Side-chain replacements in a nanobody against an HPt domain protein

The target is an HPt domain-containing protein from Campylobacterota, and the sequence used may cover only one of its domains. The site is largely helical, with a hydrophobic patch bordered by polar and charged residues.

Target sequence: MGTLMKESLDIAAEKFKSFGFNEEQINQLLATGKRDLEQEIEKLKTLLAEDSFNHEKINQSLHAIKGLLYNLGNNEAGDIMAELKNNQDSSEQINKIKKTLNL

Starting nanobody: QWQLVESGGGLVQAGGSLRLSCTASGFTISTDLVAWYRQTAGNEREWVAFIDEGYGIGYAKSVKGRFTISRDNAKNTVYLQMNSLKPEDTAVYYCATLDMQMRDPHAQHWGQGTPVTVSS

Here is the predicted structure of the unmutated complex.
């Protein structure tokens, strides 16, 4: 969670700076991106705490997290989410999700 | 073969209004972050406003309440409505797009600019 979030926000800050946004606007955009990504990760965390896993909802959550990571410019992490979404081994998928998101 | 073209600039009296347009051809801007910038001679380019589907709308303090940004996806166009114009708003206005879904963080498009002169 913390390392992925910090990495993604650092990438986004540099992207917005190179586009010409000032510091105040960058901070506002980062706050929005952080809030949205935190909310989606918390949804996934709830799904992973259920007694039986709803893999359709888990994959929908991974899809949403992928999109948020791409919008922040963290393409590497977004690609990892895409791969996890397509994983056929449910046990392996759950373990990889927890490791990637540091849950 | 892409183009990003600003229009609507010109000479206007202080207190007047202008509507700038930024139209894309050869690519679709509906999923892009679109921003307006302005630049006066001898100064750095200054951010004015942005619009993005996910991030919403933002304005620089110097224009908030006077300028309004909007998008018409059917026309592949973003507008900047400039009201209550001041001589300090005199600048060349640039439209720029940032692809929020591309894998290349340097994927930006810039227009050639449209000059705005606000006389006192």
């Amino acid at each position: 969670m913390g390392t992925l979030m910090k990495e993604s926000l650092d990438i986004a800050a540099e992207k917005f700076k190179s586009f010409g946004f000032n510091e105040e606007q960058i901070n506002q955009l980062l706050a929005t991106g952080k809030r949205d990504l935190e909310q989606e990760i918390e949804k996934l965390k709830t799904l992973l705490a259920e007694d039986s896993f709803n893999h359709e909802k888990i994959n929908q959550s991974l899809h949403a997290i992928k999109g948020l990571l791409y919008n922040l410019g963290n393409n590497e992490a977004g690609d990892i989410m895409a791969e996890l979404k397509n994983n056929q081994d449910s046990s392996e998928q759950i373990n990889k999700i927890k490791k990637t998101l540091n849950l | 073969q892409w183009q990003l073209v600003e229009s609507g600039g010109g000479l206007v009296q202080a207190g007047g209004s202008l509507r700038l347009s930024c139209t894309a051809s050869g690519f679709t801007i509906s999923t892009d972050l679109v921003a307006w910038y302005r630049q006066t001679a001898g100064n750095e380019r200054e951010w004015v406003a942005f619009i993005d589907e996910g991030y919403g709308i933002g304005y620089a303090k110097s224009v908030k309440g006077r300028f309004t940004i909007s998008r018409d996806n059917a026309k592949n166009t973003v507008y900047l409505q400039m009201n209550s114009l001041k001589p300090e708003d005199t600048a060349v206005y640039y439209c720029a797009t940032l692809d929020m879904q591309m894998r290349d963080p340097h994927a930006q498009h810039w227009g050639q600019g449209t000059p705005v002169t606000v006389s006192s």

Both chains are numbered sequentially, without an antibody numbering scheme. In the starting model, the binder's three CDR loops and framework residues Y37 and W47 gather around target F16, F19 and F21. Every structure, gain, loss and tie described here is computed rather than measured. Each mutant is made from, and compared with, the parent sequence, meaning the best nanobody so far.

1. Y55Q. Binder Y55, in CDR2, rests against target F16, L29 and T32. The Y55Q mutant is predicted to show weaker binding than the parent sequence and is set aside. It has no reliable placement on the target, so its contacts are unknown. A polar amide is probably a poor substitute for a ring on this mostly nonpolar surface.

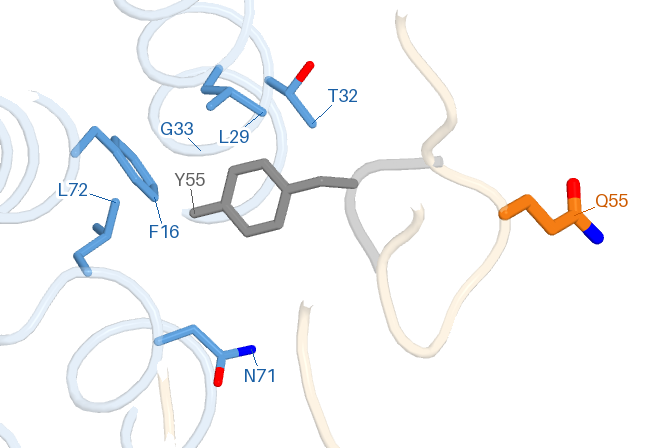
Y55Q overlaid on the parent pose, with the old side chain gray, the new one orange and target residues, including F16, L29 and T32, blue. Here and below, any dashes link polar atoms that lie close in one sampled model; the text goes by what most predictions agree on, which may be fewer bonds.

2. F50W. Binder F50, in CDR2, touches target F21, Q25 and L29. In the model, F50W behaves as a compromised binder, with an uncertain orientation, and F50 stays. Both residues are aromatic, so the trouble may be fitting the larger indole into the same space.

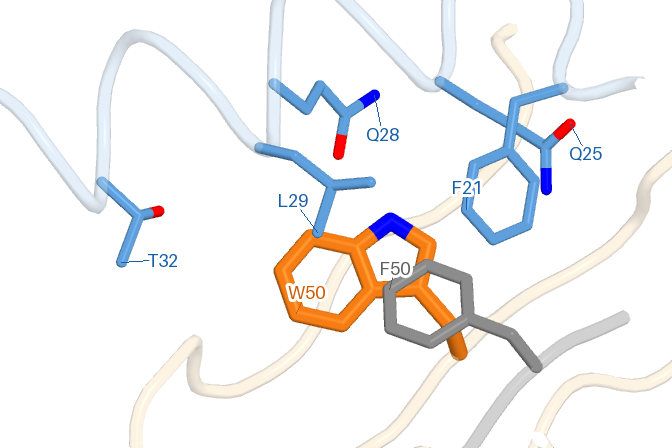
F50W beside target F21, Q25 and L29.

3. L98K. Binder L98, in CDR3, lies against target K15, F16 and F19. The mutant's predicted affinity decreases, and L98 is retained. No dependable complex emerges, but lysine would plausibly pay for burying its charge among phenylalanines and close to another lysine.

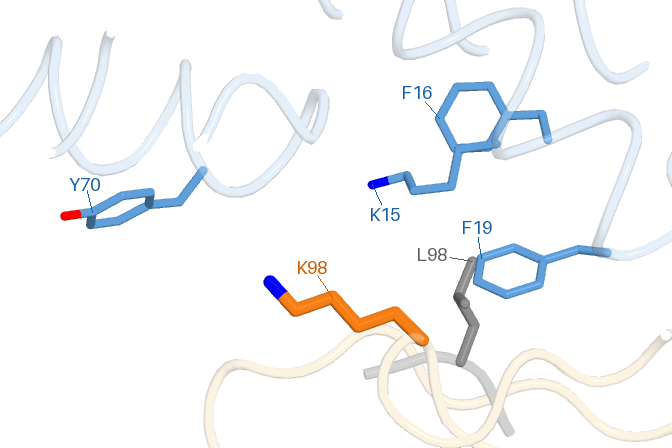
L98K with target K15, F16 and F19.

4. M100E. Binder M100, in CDR3, contacts target F16 and N71. On this prediction, M100E would make binding weaker, so it is dropped. The geometry is unresolved, though a carboxylate likely loses water next to the target's F16 ring and gets little in return.

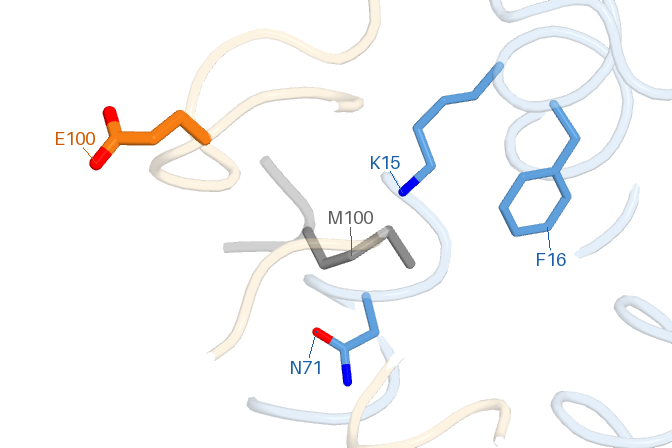
M100E overlaid on the parent pose near target K15, F16 and N71.

5. Y55I. This replacement removes the binder ring that covers target F16, L29 and T32. The mutant is expected to show weaker binding than the parent sequence, which stands. It cannot be positioned with confidence. Since isoleucine is nonpolar, hydrophobicity alone seems insufficient here, and the tyrosine's reach or flat shape may matter.

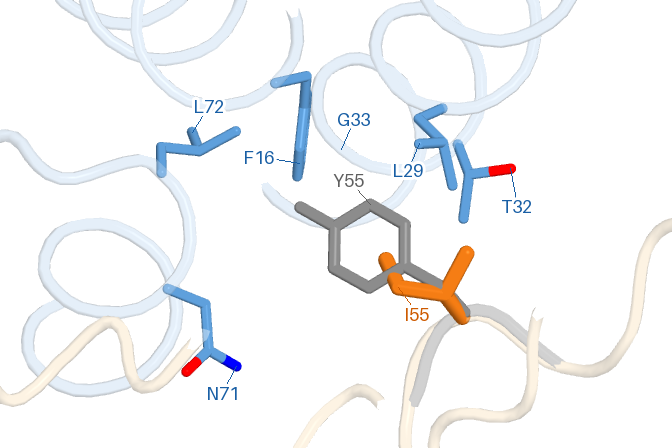
Y55I overlaid on the parent pose near target F16, L29 and T32.

6. R103F. Binder R103, in CDR3, forms a salt bridge with target D79 and a hydrogen bond from its own backbone to target N75. R103F behaves as a poorer binder in the calculation and is not kept. Its binding mode is uncertain. Phenylalanine cannot pair with aspartate and probably suits this polar edge less well.

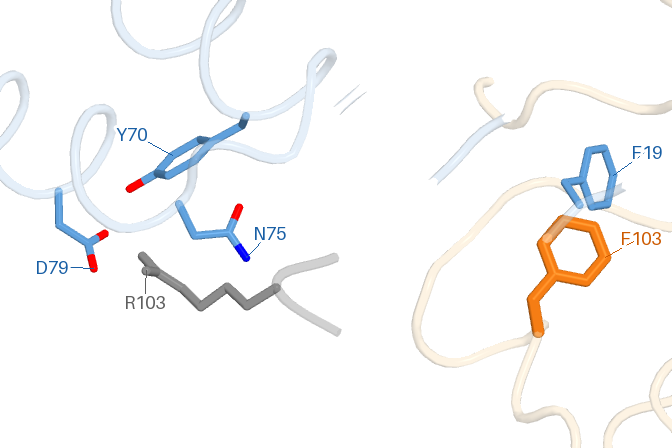
R103F overlaid on the parent pose near target Y70, N75 and D79.

7. G54Q. Binder G54, in CDR2, has no lasting contact with the target. The mutant's predicted affinity increases greatly, and G54Q enters the parent sequence. Q54 hydrogen-bonds to target D36 and N71. Elsewhere, binder L98 gains contact with target F21, binder M100 with target F19, and binder Q101 with target Y70. Binder L33 loses target F19 and F21, and binder A35 loses F19. The likely benefit is an amide that reaches polar partners inaccessible to glycine, although the repacking may contribute.

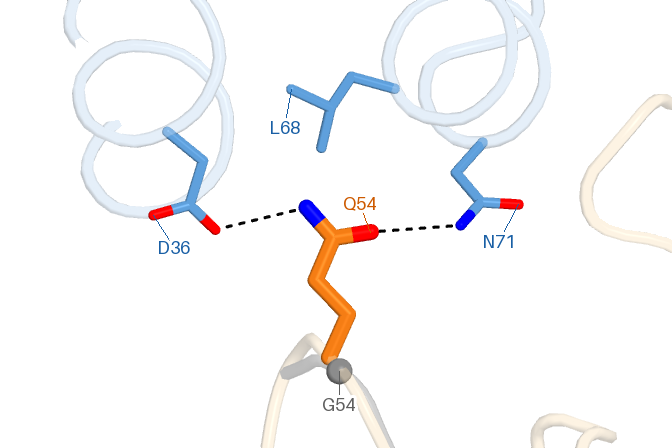
G54Q with target D36, L68 and N71.

8. I57H. Binder I57, also in CDR2, makes no persistent target contact. On this prediction, I57H would leave binding about the same, and the parent sequence keeps I57. Histidine does not engage the target either, which probably explains why the change in chemistry matters so little.

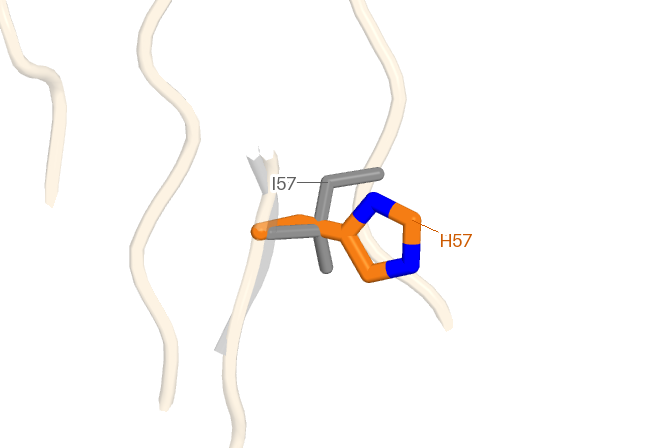
I57H, with no target residue near enough to be drawn.

9. Q101I. Binder Q101, in CDR3, leans on target Y70, and its backbone hydrogen-bonds to target N75. The Q101I mutant is predicted to show far weaker binding than the parent sequence and is discarded. The model finds no convincing arrangement for it. Isoleucine branches close to the backbone and lacks a polar tip, either of which could unsettle this part of the loop.

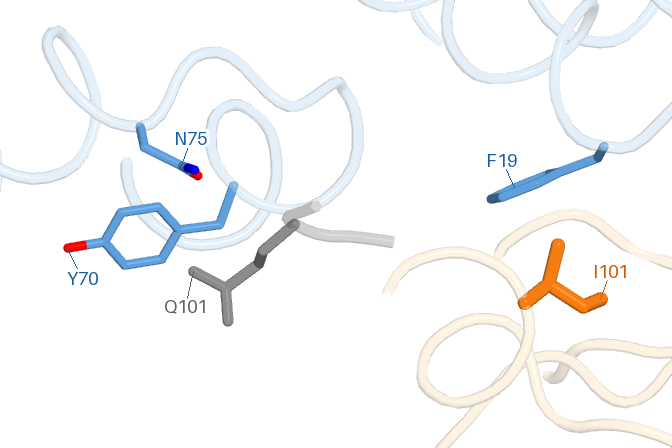
Q101I overlaid on the parent pose near target Y70 and N75.

10. Q101Y. The same binder glutamine, in contact with target Y70 and N75, becomes aromatic. Q101Y behaves as a compromised binder in the model, so Q101 stays. Tyrosine still touches target Y70, but the backbone bond to N75 disappears. Binder L33 and A35 regain their phenylalanine contacts, while binder L98, M100 and M102 lose packing against target F21, F19 and K15, respectively. The rigid ring seems to fit only at the cost of CDR3's seating.

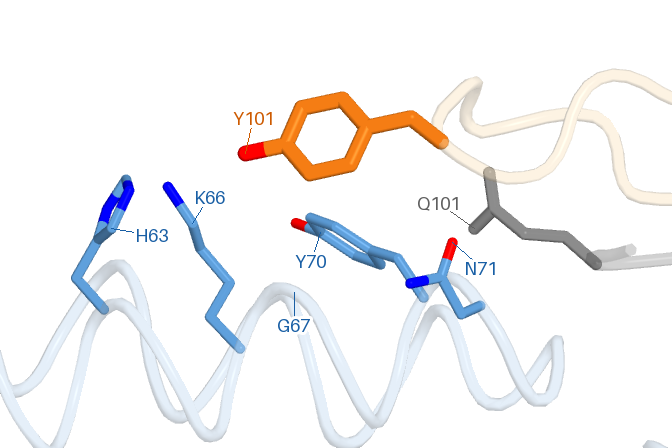
Q101Y near target K66, Y70 and N71, with the parent overlaid on the mutant pose.

11. M100W. Binder M100 now lies against target K15, F16 and F19, and its backbone hydrogen-bonds to K15. Computed affinity decreases, and methionine is retained. W100 touches target F16 and N71 but gives up K15 and F19, and binder M102 also loses target F19. Together with M100E, this suggests a need for a side chain that is both nonpolar and pliable.

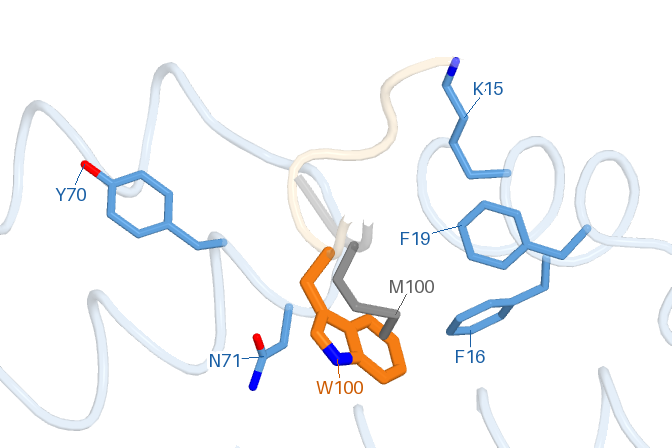
M100W among target K15, F16, F19 and N71.

12. Y55I. With Q54 now beside it, binder Y55 still covers target F16, L29 and T32. On this prediction, Y55I would make binding much weaker, and the parent sequence is unchanged. No trustworthy complex results. The neighboring Q54 apparently cannot make up for the missing ring.

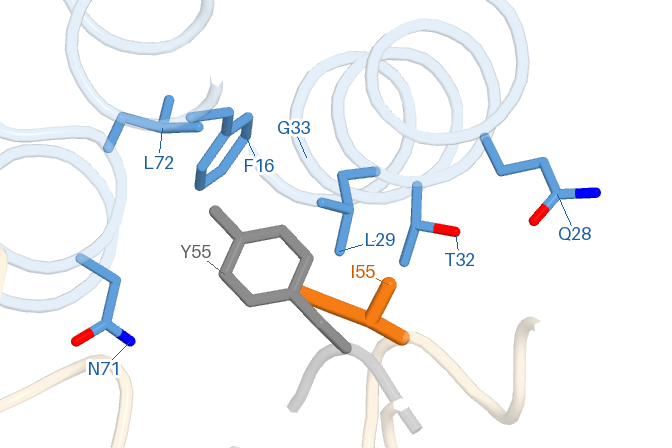
Y55I with target F16, L29, T32 and N71.

13. Q108M. Binder Q108, in CDR3, only grazes target F19. The mutant is expected to show weaker binding than the parent sequence and is not carried forward. M108 meets target F21, and the nanobody shifts. Binder Y37 trades its hydrogen bond to the target F19 backbone for one to Q25. Binder W47 and F50 lose target F21, while binder L33 gains it and W47 reaches target E24. The new hydrophobic contact may draw the binder into a less favorable orientation.

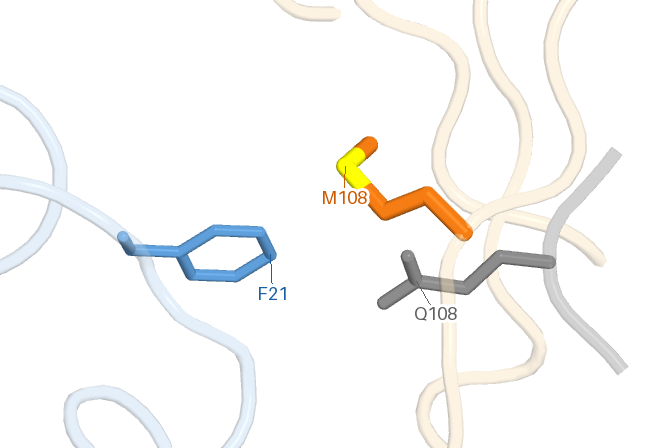
Q108M beside target F21, with the parent overlaid on the mutant pose.

14. Y55Q. Glutamine replaces the binder tyrosine over target F16, L29 and T32, this time in the G54Q background. In the calculation, the mutant behaves as a severely compromised binder, and Y55 stays. Its placement is again uncertain. Hydrogen-bonding ability without a broad nonpolar face appears inadequate in either background.

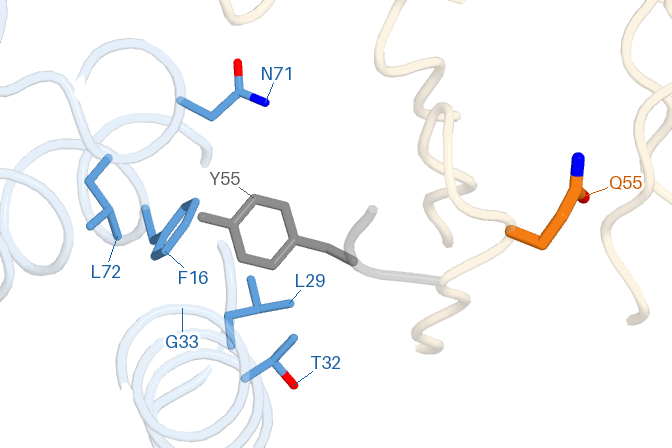
Y55Q overlaid on the parent pose near target F16, L29 and T32.

15. Y55S. A small hydroxyl side chain replaces binder Y55 opposite target F16, L29 and T32. Predicted affinity falls sharply, and the replacement is dropped. There is no reliable structure to inspect, but serine is probably too short either to cover this surface or to put its hydroxyl where tyrosine does.

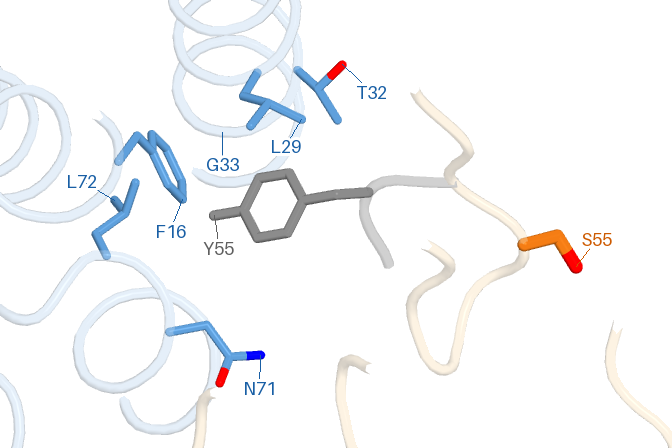
Y55S overlaid on the parent pose near target F16, L29 and T32.

16. Q101R. Binder Q101 contacts target Y70 and bonds through its backbone to target N75. On this prediction, Q101R would make binding stronger, and it joins G54Q in the parent sequence. Arginine preserves both contacts. Binder Y55 gains a hydrogen bond to the target N71 backbone, and binder M100 gains target A12 and N71. In exchange, binder M102 stops packing against target K15 and F19, and binder R103 loses its salt bridge to target D79. A flexible chain with a polar end may lie along Y70 without disturbing the loop as isoleucine and tyrosine seem to.

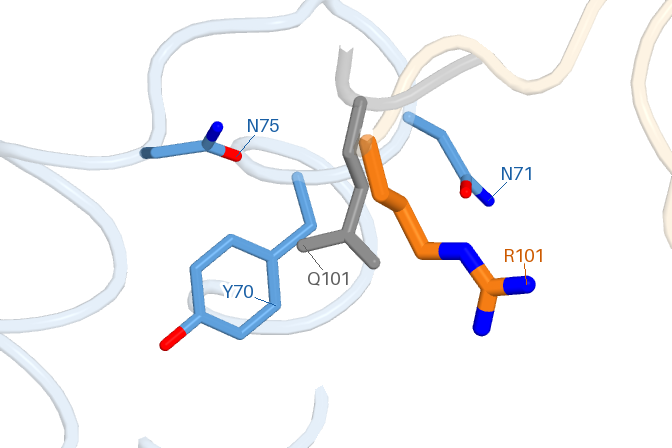
Q101R with target Y70, N71 and N75.

17. M102S. Binder M102, in CDR3, now engages the target only through a hydrogen bond from its backbone to K15. The M102S mutant is predicted to show stronger binding than the parent sequence, and it is carried forward. Serine keeps that bond, and the salt bridge between binder R103 and target D79 returns. Exchanging an idle hydrophobic side chain for a small polar one may help the loop settle.

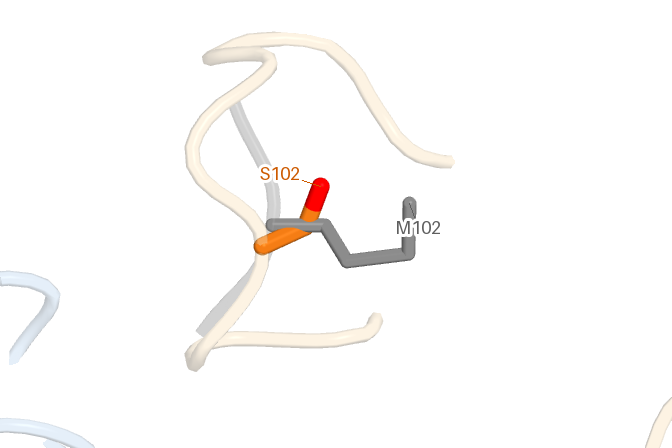
M102S, with no target residue close enough to be shown.

18. L33I. In the current parent sequence, binder L33 of CDR1 touches target F19 and F21. Modelled affinity is roughly maintained, and L33 stays. Isoleucine contacts target F16 and F21, so it appears to exchange one phenylalanine partner for another at little cost.

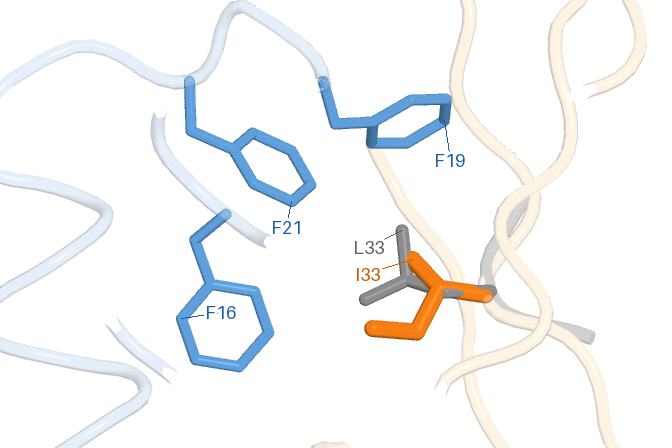
L33I with target F16, F19 and F21.

The best design in the series is G54Q+Q101R+M102S. It has a confidently modelled interface and is predicted to bind far better than the starting nanobody.

Final sequence: QWQLVESGGGLVQAGGSLRLSCTASGFTISTDLVAWYRQTAGNEREWVAFIDEQYGIGYAKSVKGRFTISRDNAKNTVYLQMNSLKPEDTAVYYCATLDMRSRDPHAQHWGQGTPVTVSS

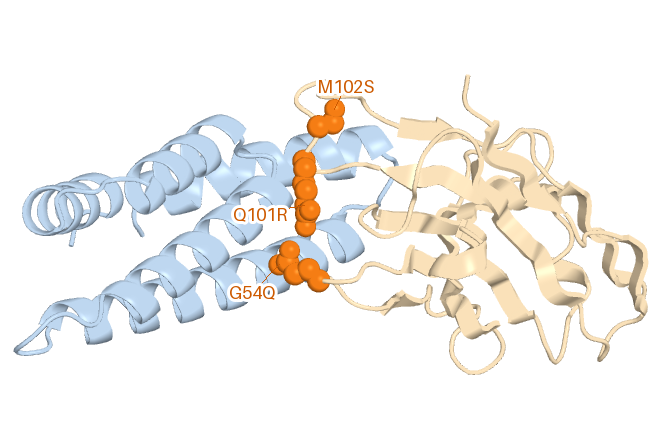
The final complex, with the target pale blue, the binder pale orange and the side chains of G54Q, Q101R and M102S as orange spheres.

The predictions favor a binder that covers the target's phenylalanines with closely fitted nonpolar side chains. Binder L33, A35, W47, F50, A96, L98 and W110 surround target F19 and F21, while binder Y55 and M100 cover target F16. Tyrosine is preferred at binder position 55 over every alternative tried, as are phenylalanine at 50, leucine at 98 and flexible methionine at 100. Position 33 accepts either leucine or isoleucine, and position 57, outside the contact surface, tolerates histidine.

Around that core, the predictions favor polar residues. Binder Q54 reaches target D36 and N71 and brings the largest predicted gain. Binder R101 lies along target Y70, R103 pairs with target D79, and small S102 keeps a backbone bond to target K15. Binder H106 and Q108 hydrogen-bond to target S18, and binder Y37 to the target F19 backbone. The replacements to avoid, on these predictions, are charges like those tried at 98 and 100, tryptophan at 50 or 100, smaller nonaromatic residues at 55, and hydrophobic or aromatic substitutes for the polar side chains at 101, 103 and 108.